Side-chain replacements in a minibinder against Desulfotignum pancreas/duodenum homeobox protein 1

The starting design was an 83-residue helical minibinder that lay with its first two helices against the target, pancreas/duodenum homeobox protein 1 from Desulfotignum. Nothing here was measured: all structures and binding effects are predictions.

Target: MNQNALKSIFTRDFCDTLLPPHTSDRFFEALYGDVSEGAYDIRLECLSVKPETVELGFHLIQRPGKCLVCSLTHGLPKVFARHPLIDIKGMVQKIKDVGVPVKDWRLGHTNEKNNTLHVIPFYLDMATP

Starting design: NNIEFWRLFSKLFQKYQKILHKIYRDYYDKLYNSPEARKIIRRIQEYFNEFLVAIIDGEYTEETLKEFEKVIEELIEELKKFI

Modelled complex:
């Protein structure tokens, strides 16, 4: 699948279908027992599209009045990989269902972009001819 | 058990947050631009998340709980040296 076709699939709306924005509150309630313990919103965004690899990102966006840098974002990819509310396997299946030839996936390490934004890379490796 | 695990997690996380909040408010540029301090902060966060993974997988013992507490408290004490 060419780069332009992939870009047309990974829109804001499609990414929000894969990871609904309200998932953040459910995630914090499940892990901490209290939504107010959550310091950030979790949004899935498309970072780059190449024929061999699509890079998505779990964007951890600081909530007003909270402290993202005080949160436990390093090492969080291991939790995301297993967490039923993030449901990476379900995301990958939905991506395959719209015709994207995903061969494999992996999470990268948390990147601190700034004090209000951390990003966990989510790589989709494409099946090649 | 689950209750004992959450009490330990909350106790250690609260200690960590107090230190991080002070660092964030008073010393952020100095410590976040310090590779040594950032390495300690990253290790603490990674250990907390490994502990959460163990809960999710149901794969922890009394020995791993004691080791977790010892390591986290040692790292927190090392971080305190930067304030």
């Amino acid at each position: 699948m060419n780069q332009n076709a992939l870009k047309s699939i990974f829109t804001r709306d499609f990414c929000d279908t894969l990871l609904p924005p309200h998932t953040s509150d459910r995630f914090f309630e499940a892990l901490y027992g209290d939504v107010s313990e959550g310091a950030y919103d979790i949004r899935l965004e498309c970072l780059s599209v190449k024929p061999e690899t699509v890079e998505l990102g779990f964007h951890l966006i600081q909530r007003p009045g909270k402290c993202l840098v005080c949160s436990l974002t390093h090492g969080l990819p291991k939790v995301f990989a297993r967490h039923p509310l993030i449901d990476i396997k379900g995301m990958v299946q939905k991506i395959k269902d719209v015709g994207v030839p995903v061969k494999d996936w992996r999470l990268g390490h948390t990147n601190e972009k700034n004090n209000t934004l951390h990003v966990i890379p989510f790589y989709l490796d494409m099946a090649t001819p | 058990n689950n209750i004992e695990f959450w009490r330990l997690f909350s106790k250690l996380f609260q200690k960590y947050q107090k230190i991080l909040h002070k660092i964030y408010r008073d010393y952020y540029d100095k410590l976040y631009n310090s590779p040594e301090a950032r390495k300690i902060i990253r290790r603490i966060q990674e250990y907390f998340n490994e502990f959460l993974v163990a809960i999710i997988d149901g794969e922890y013992t009394e020995e791993t709980l004691k080791e977790f507490e010892k390591v986290i408290e040692e790292l927190i004490e090392e971080l305190k040296k930067f304030i």

The binder's first helix set mostly aromatic side chains against target L31 and the C67 to L72 loop. Its second helix hydrogen-bonded to that loop's backbone as far as H74, covered target V79, and formed salt bridges with target K78 and R82. Each variant was compared with the parent sequence, meaning the best design up to that point. Replacement positions always refer to the binder.

1. The replacements were F to W at position 13 and Y to F at position 28. F13 had touched target L72, and Y28 had hydrogen-bonded to target N115. Predicted binding was about the same, so the parent sequence stayed. W13 also reached target Y32 and S71, while F28 gave up the hydrogen bond but met target V69, perhaps an even trade.

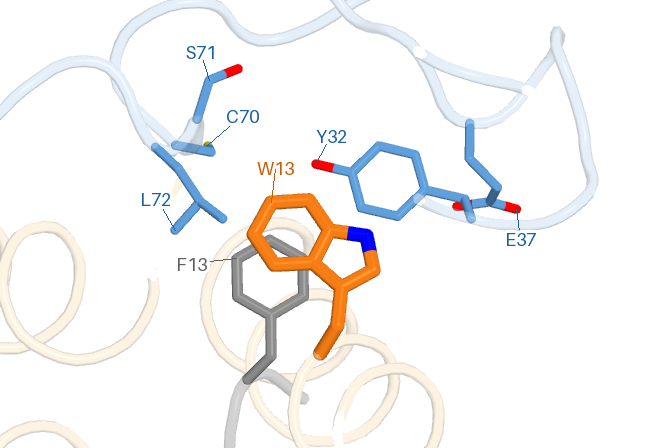
F to W at position 13 near target Y32, S71 and L72, with the old side chain gray, the new one orange and target residues blue. Dashes in these pictures mark polar contacts in a single prediction; the text goes by what most predictions agree on, which may be fewer bonds.

2. This variant had Q to S at position 45, where glutamine had hydrogen-bonded to the backbone of target S71, T73 and H74. It was predicted to bind far more tightly and became the parent sequence. Serine kept the T73 and H74 bonds, and binder Y16 gained one to the target C70 backbone. The shorter side chain probably let the loop settle against the helix while still satisfying its polar backbone.

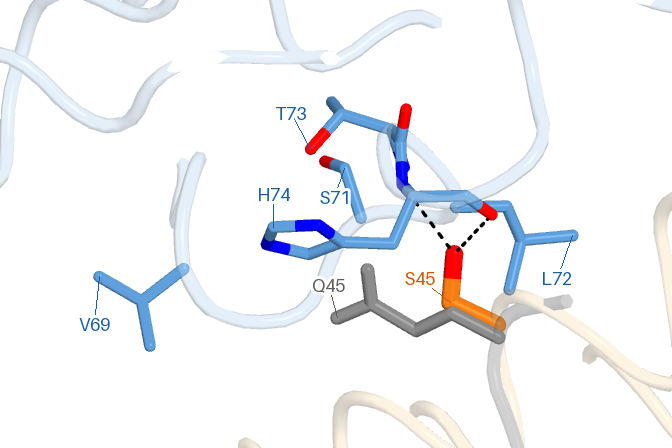
Q to S at position 45, beside target S71 through H74.

3. Next came I to R at position 41 and I to L at position 56. I41 had only grazed target V69, and I56 had rested on target R82. The variant was predicted to bind more tightly, and both replacements were carried forward. R41 bonded to the target V69 backbone and paired with target E112, L56 met target H83, and binder S10 and Q14 gained bonds to the backbone of target L31 and Y32. The salt bridge was a plausible contributor, though neither replacement was tested alone.

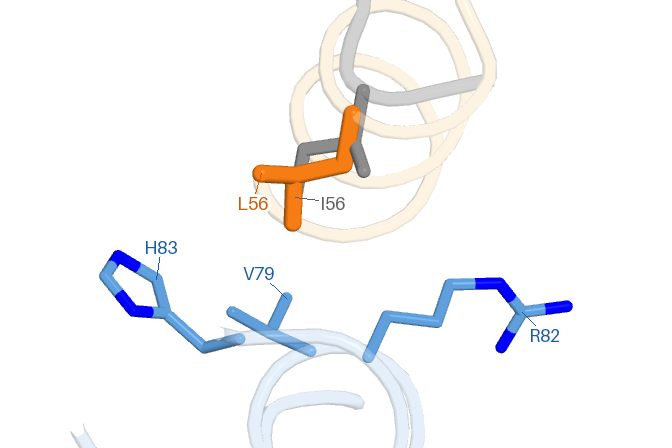
I to L at position 56, with target V79, R82 and H83.

4. F to Y at position 13 was paired with L to I at position 20. F13 had lain against target L31, Y32 and L72, while L20 had brushed target C70 and L72. With predicted binding essentially unchanged, neither was kept. Y13 hydrogen-bonded to target Y32 but left L31, and I20 leaned on target C70. Position 13 seemed tolerant of different aromatic rings.

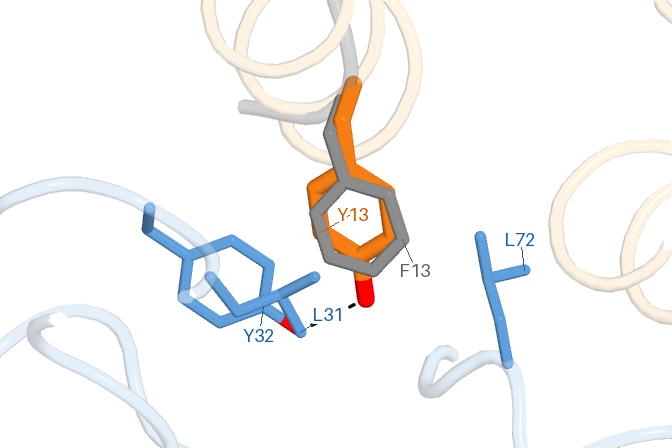
F to Y at position 13, among target L31, Y32 and L72.

5. The variant combined Q to K at position 14 with Q to H at position 17. Both glutamines had hydrogen-bonded to target Y32. It was predicted to bind more tightly and took over as the parent sequence. K14 formed a salt bridge with target D34, H17 bonded to target E37 and S71, and binder K18 paired with E37. Together they probably complemented this acidic patch better than the neutral amides had.

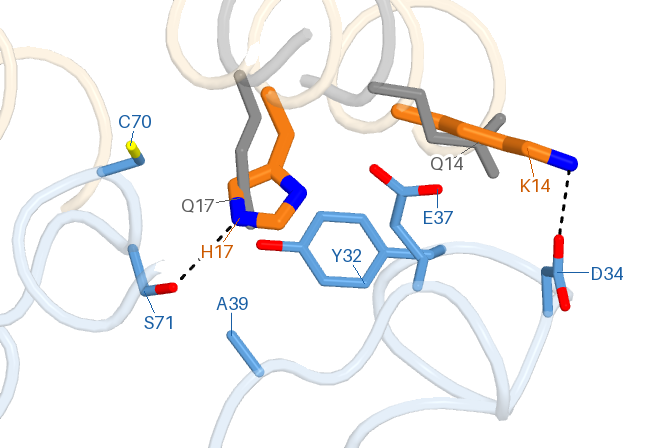
Q to K at position 14 and Q to H at position 17, near target Y32, D34, E37 and S71.

6. Here the replacements were K to I at position 15, which had no lasting target contact, and V to A at position 53, which had touched target K78, V79 and R82. The pair was predicted to bind more weakly and was dropped. I15 stayed clear of the target, and A53 no longer reached V79. Lost hydrophobic contact was a likely cause, though position 15 may have acted indirectly.

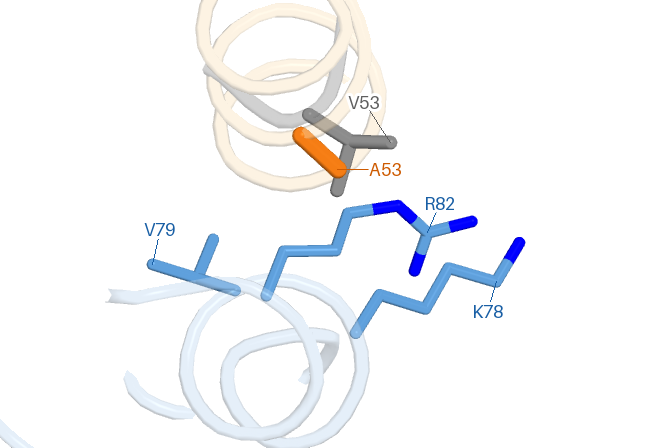
V to A at position 53, facing target K78, V79 and R82.

7. L to F at position 20 came with R to K at position 43. L20 had touched target L72, whereas R43 had no regular partner. Weaker binding was predicted, and the parent sequence stood. F20 added target C70 and K43 remained unengaged, but binder H17 lost target E37. The larger ring may have shifted the first helix.

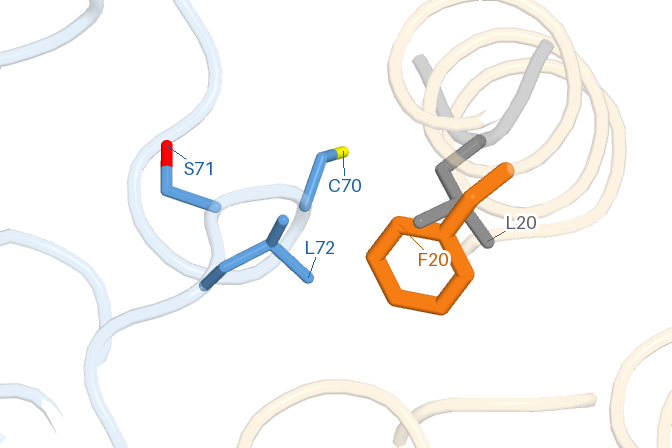
L to F at position 20, next to target C70, S71 and L72.

8. This variant carried K to R at position 14 and F to L at position 48. K14 had paired with target D34, and F48 had rested on target L72. It was predicted to bind more weakly and was set aside. R14 bonded to the target Y32 backbone but lost D34, while the smaller L48 still touched L72. Either the missing salt bridge or reduced hydrophobic bulk could have been responsible.

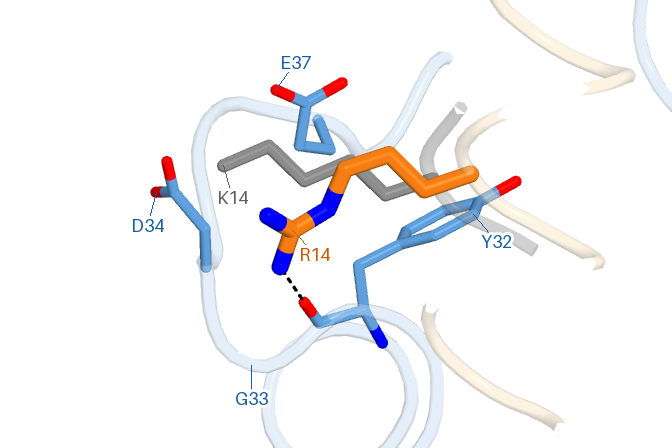
K to R at position 14, beside target Y32, D34 and E37.

9. The replacements were H to K at position 21, which had contacted target C67 and C70, and I to L at position 40, which had no steady partner. Predicted binding held level, leaving the parent sequence in place. L40 found no partner either. K21 exchanged target C67 for a salt bridge with E37, which may have added little because binder H17 and K18 already engaged it.

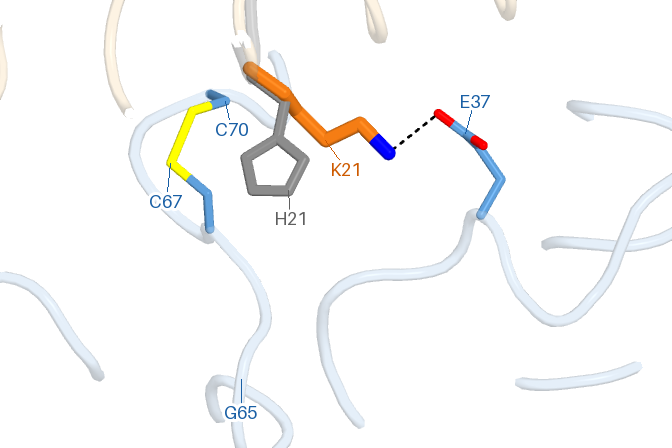
H to K at position 21, with target E37, C67 and C70.

10. E to D at position 50 altered a residue with no persistent contact in the parent sequence. The variant was predicted to bind about as tightly and was not adopted. D50 formed a salt bridge with target K78, but exposed ion pairs often gain little in water.

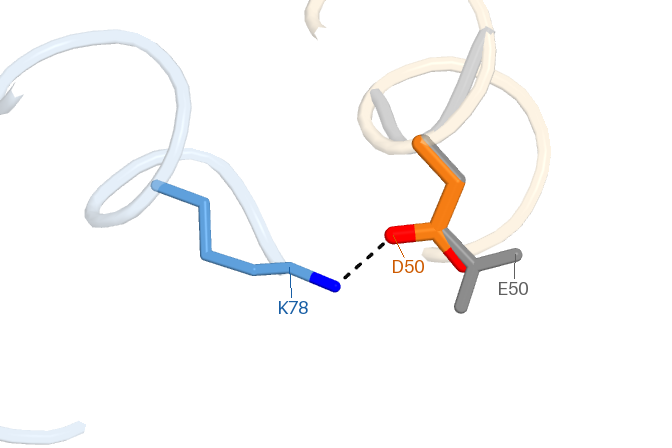
E to D at position 50, near target K78.

11. Y to M at position 32 was combined with R to K at position 42. Binder Y32 had touched target V69, and R42 had lain against target H74. This variant was predicted to bind more weakly, so it was discarded. Both new residues kept those partners. Contacts shifted around target L31 and Y32, without clearly explaining the result.

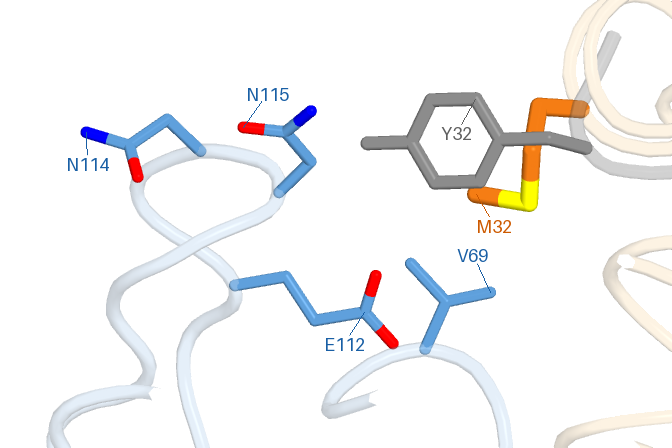
Y to M at position 32, near target V69 and N115.

12. Next were S to L at position 10 and Y to V at position 24. S10 had bonded to the target L31 backbone, and Y24 had covered target V69 and C70. The prediction was for weaker binding, and neither was retained. L10 touched target Y32 but had no hydroxyl for the bond, while V24 reached only C70. Either loss could have mattered.

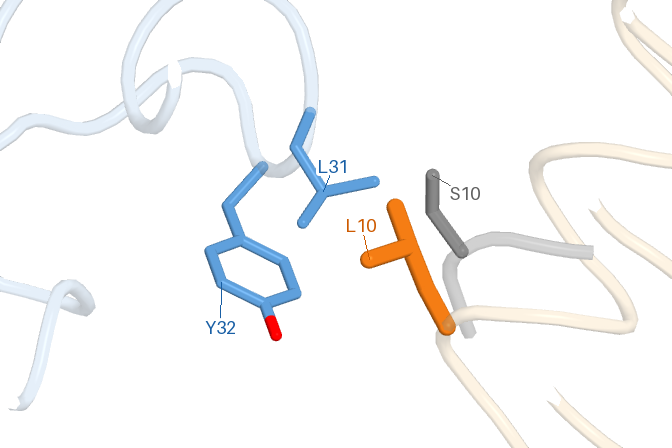
S to L at position 10 beside target L31 and Y32, with the old binder laid onto the new pose.

13. R to K at position 42, the residue against target H74, was tried alone. It was predicted to bind more weakly, and arginine stayed. K42 still touched H74, although binder H17 lost target Y32 and E37. Arginine's flat guanidinium group may have suited the histidine ring better, and this replacement could also have accounted for variant 11.

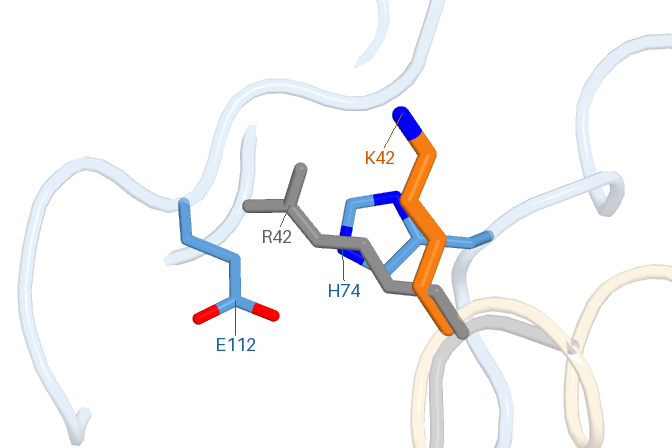
R to K at position 42, with target H74 and E112.

14. This variant had E to Q at position 46 and L to M at position 52. E46 had touched target H74 and shared a backbone hydrogen bond with it, while L52 had bridged target L31 and V79. Predicted to bind more weakly, it was not kept. Q46 retained only the backbone bond, and M52 kept both partners. Looser contact with H74 or methionine's flexibility might have contributed.

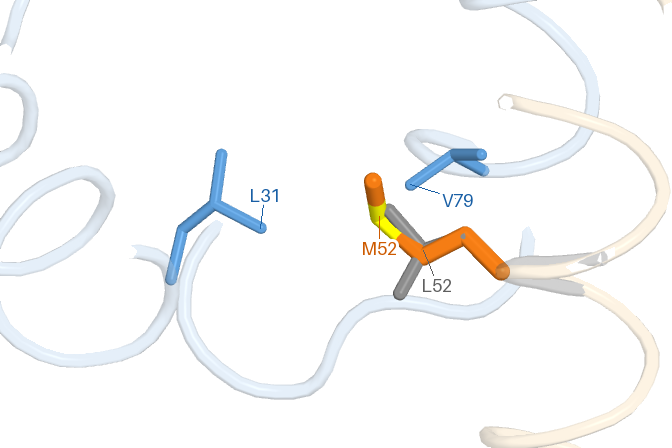
L to M at position 52, between target L31 and V79.

15. N to Y at position 49 accompanied L to Q at position 52. N49 had bonded to the backbone of target L72 and H74, and L52 had touched target L31 and V79. The variant was predicted to bind far more weakly and was rejected. Y49 lost the H74 bond, and Q52 lost L31. A bulky ring in a close polar fit and an amide in a hydrophobic spot were both plausible causes.

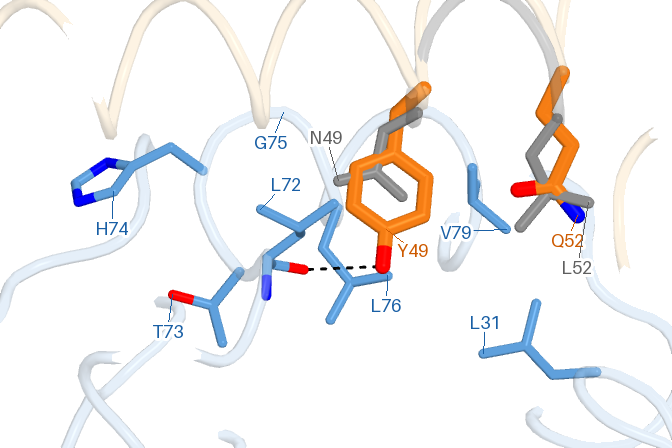
N to Y at position 49 and L to Q at position 52, near target L31, L72, H74 and V79.

16. The replacements were Y to R at position 16, by now without a stable target contact, and R to K at position 41, which had paired with target E112. Binding was predicted to be far weaker, so the parent sequence remained. R16 made no lasting contact. K41 bonded to the backbone of target V69 and S71 but lost E112. That loss may have mattered, as might removing an aromatic that could have supported the binder's fold.

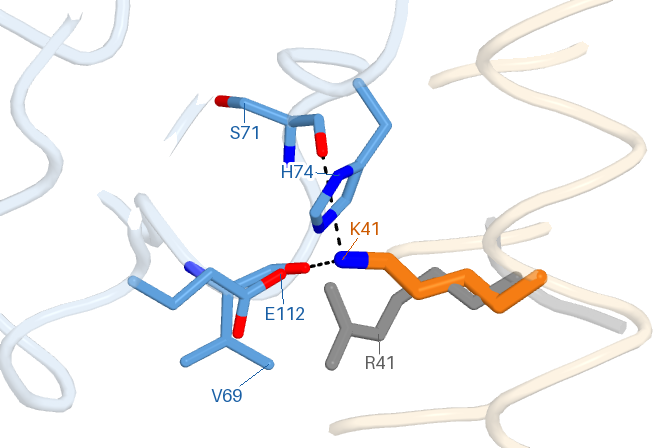
R to K at position 41, with target V69, S71 and E112.

The best design overall was variant 5, predicted to bind far more tightly than the start. It carried K14, H17, R41, S45 and L56.

Final design: NNIEFWRLFSKLFKKYHKILHKIYRDYYDKLYNSPEARKIRRRISEYFNEFLVAILDGEYTEETLKEFEKVIEELIEELKKFI

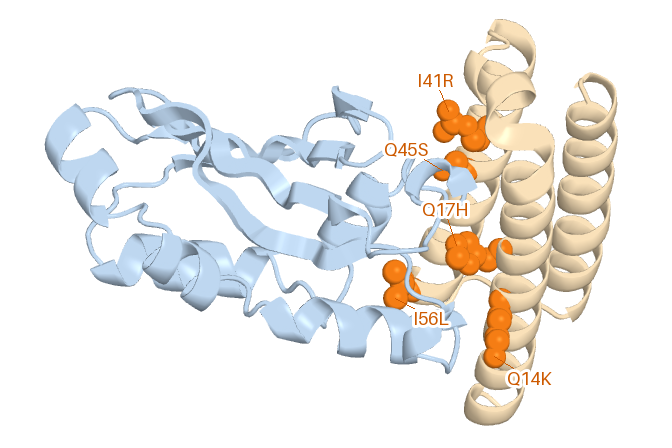
The final complex, with the target pale blue, the binder pale orange and side chains that differ from the start as orange spheres.

The predictions favored small polar side chains against the backbone of target L72 to H74: serine at binder position 45, the clearest single gain, and asparagine at 49. Around these they favored hydrophobic cover for target L31, V69, L72 and V79, from binder F13, L20, Y24, F48, L52, V53 and L56. At the edges, the preferred design set K14, H17 and K18 against target D34 and E37, R41 against E112, R42 against H74, and D57 against R82.

They argued against glutamine at 45 and lysine at 42. Less certainly, because the replacements came in pairs, they disfavored bulk at 10, 20 or 49, smaller residues at 24, 48 or 53, polarity at 52, and swapping lysine and arginine at 14 or 41. New salt bridges at 21 and 50 brought no predicted gain.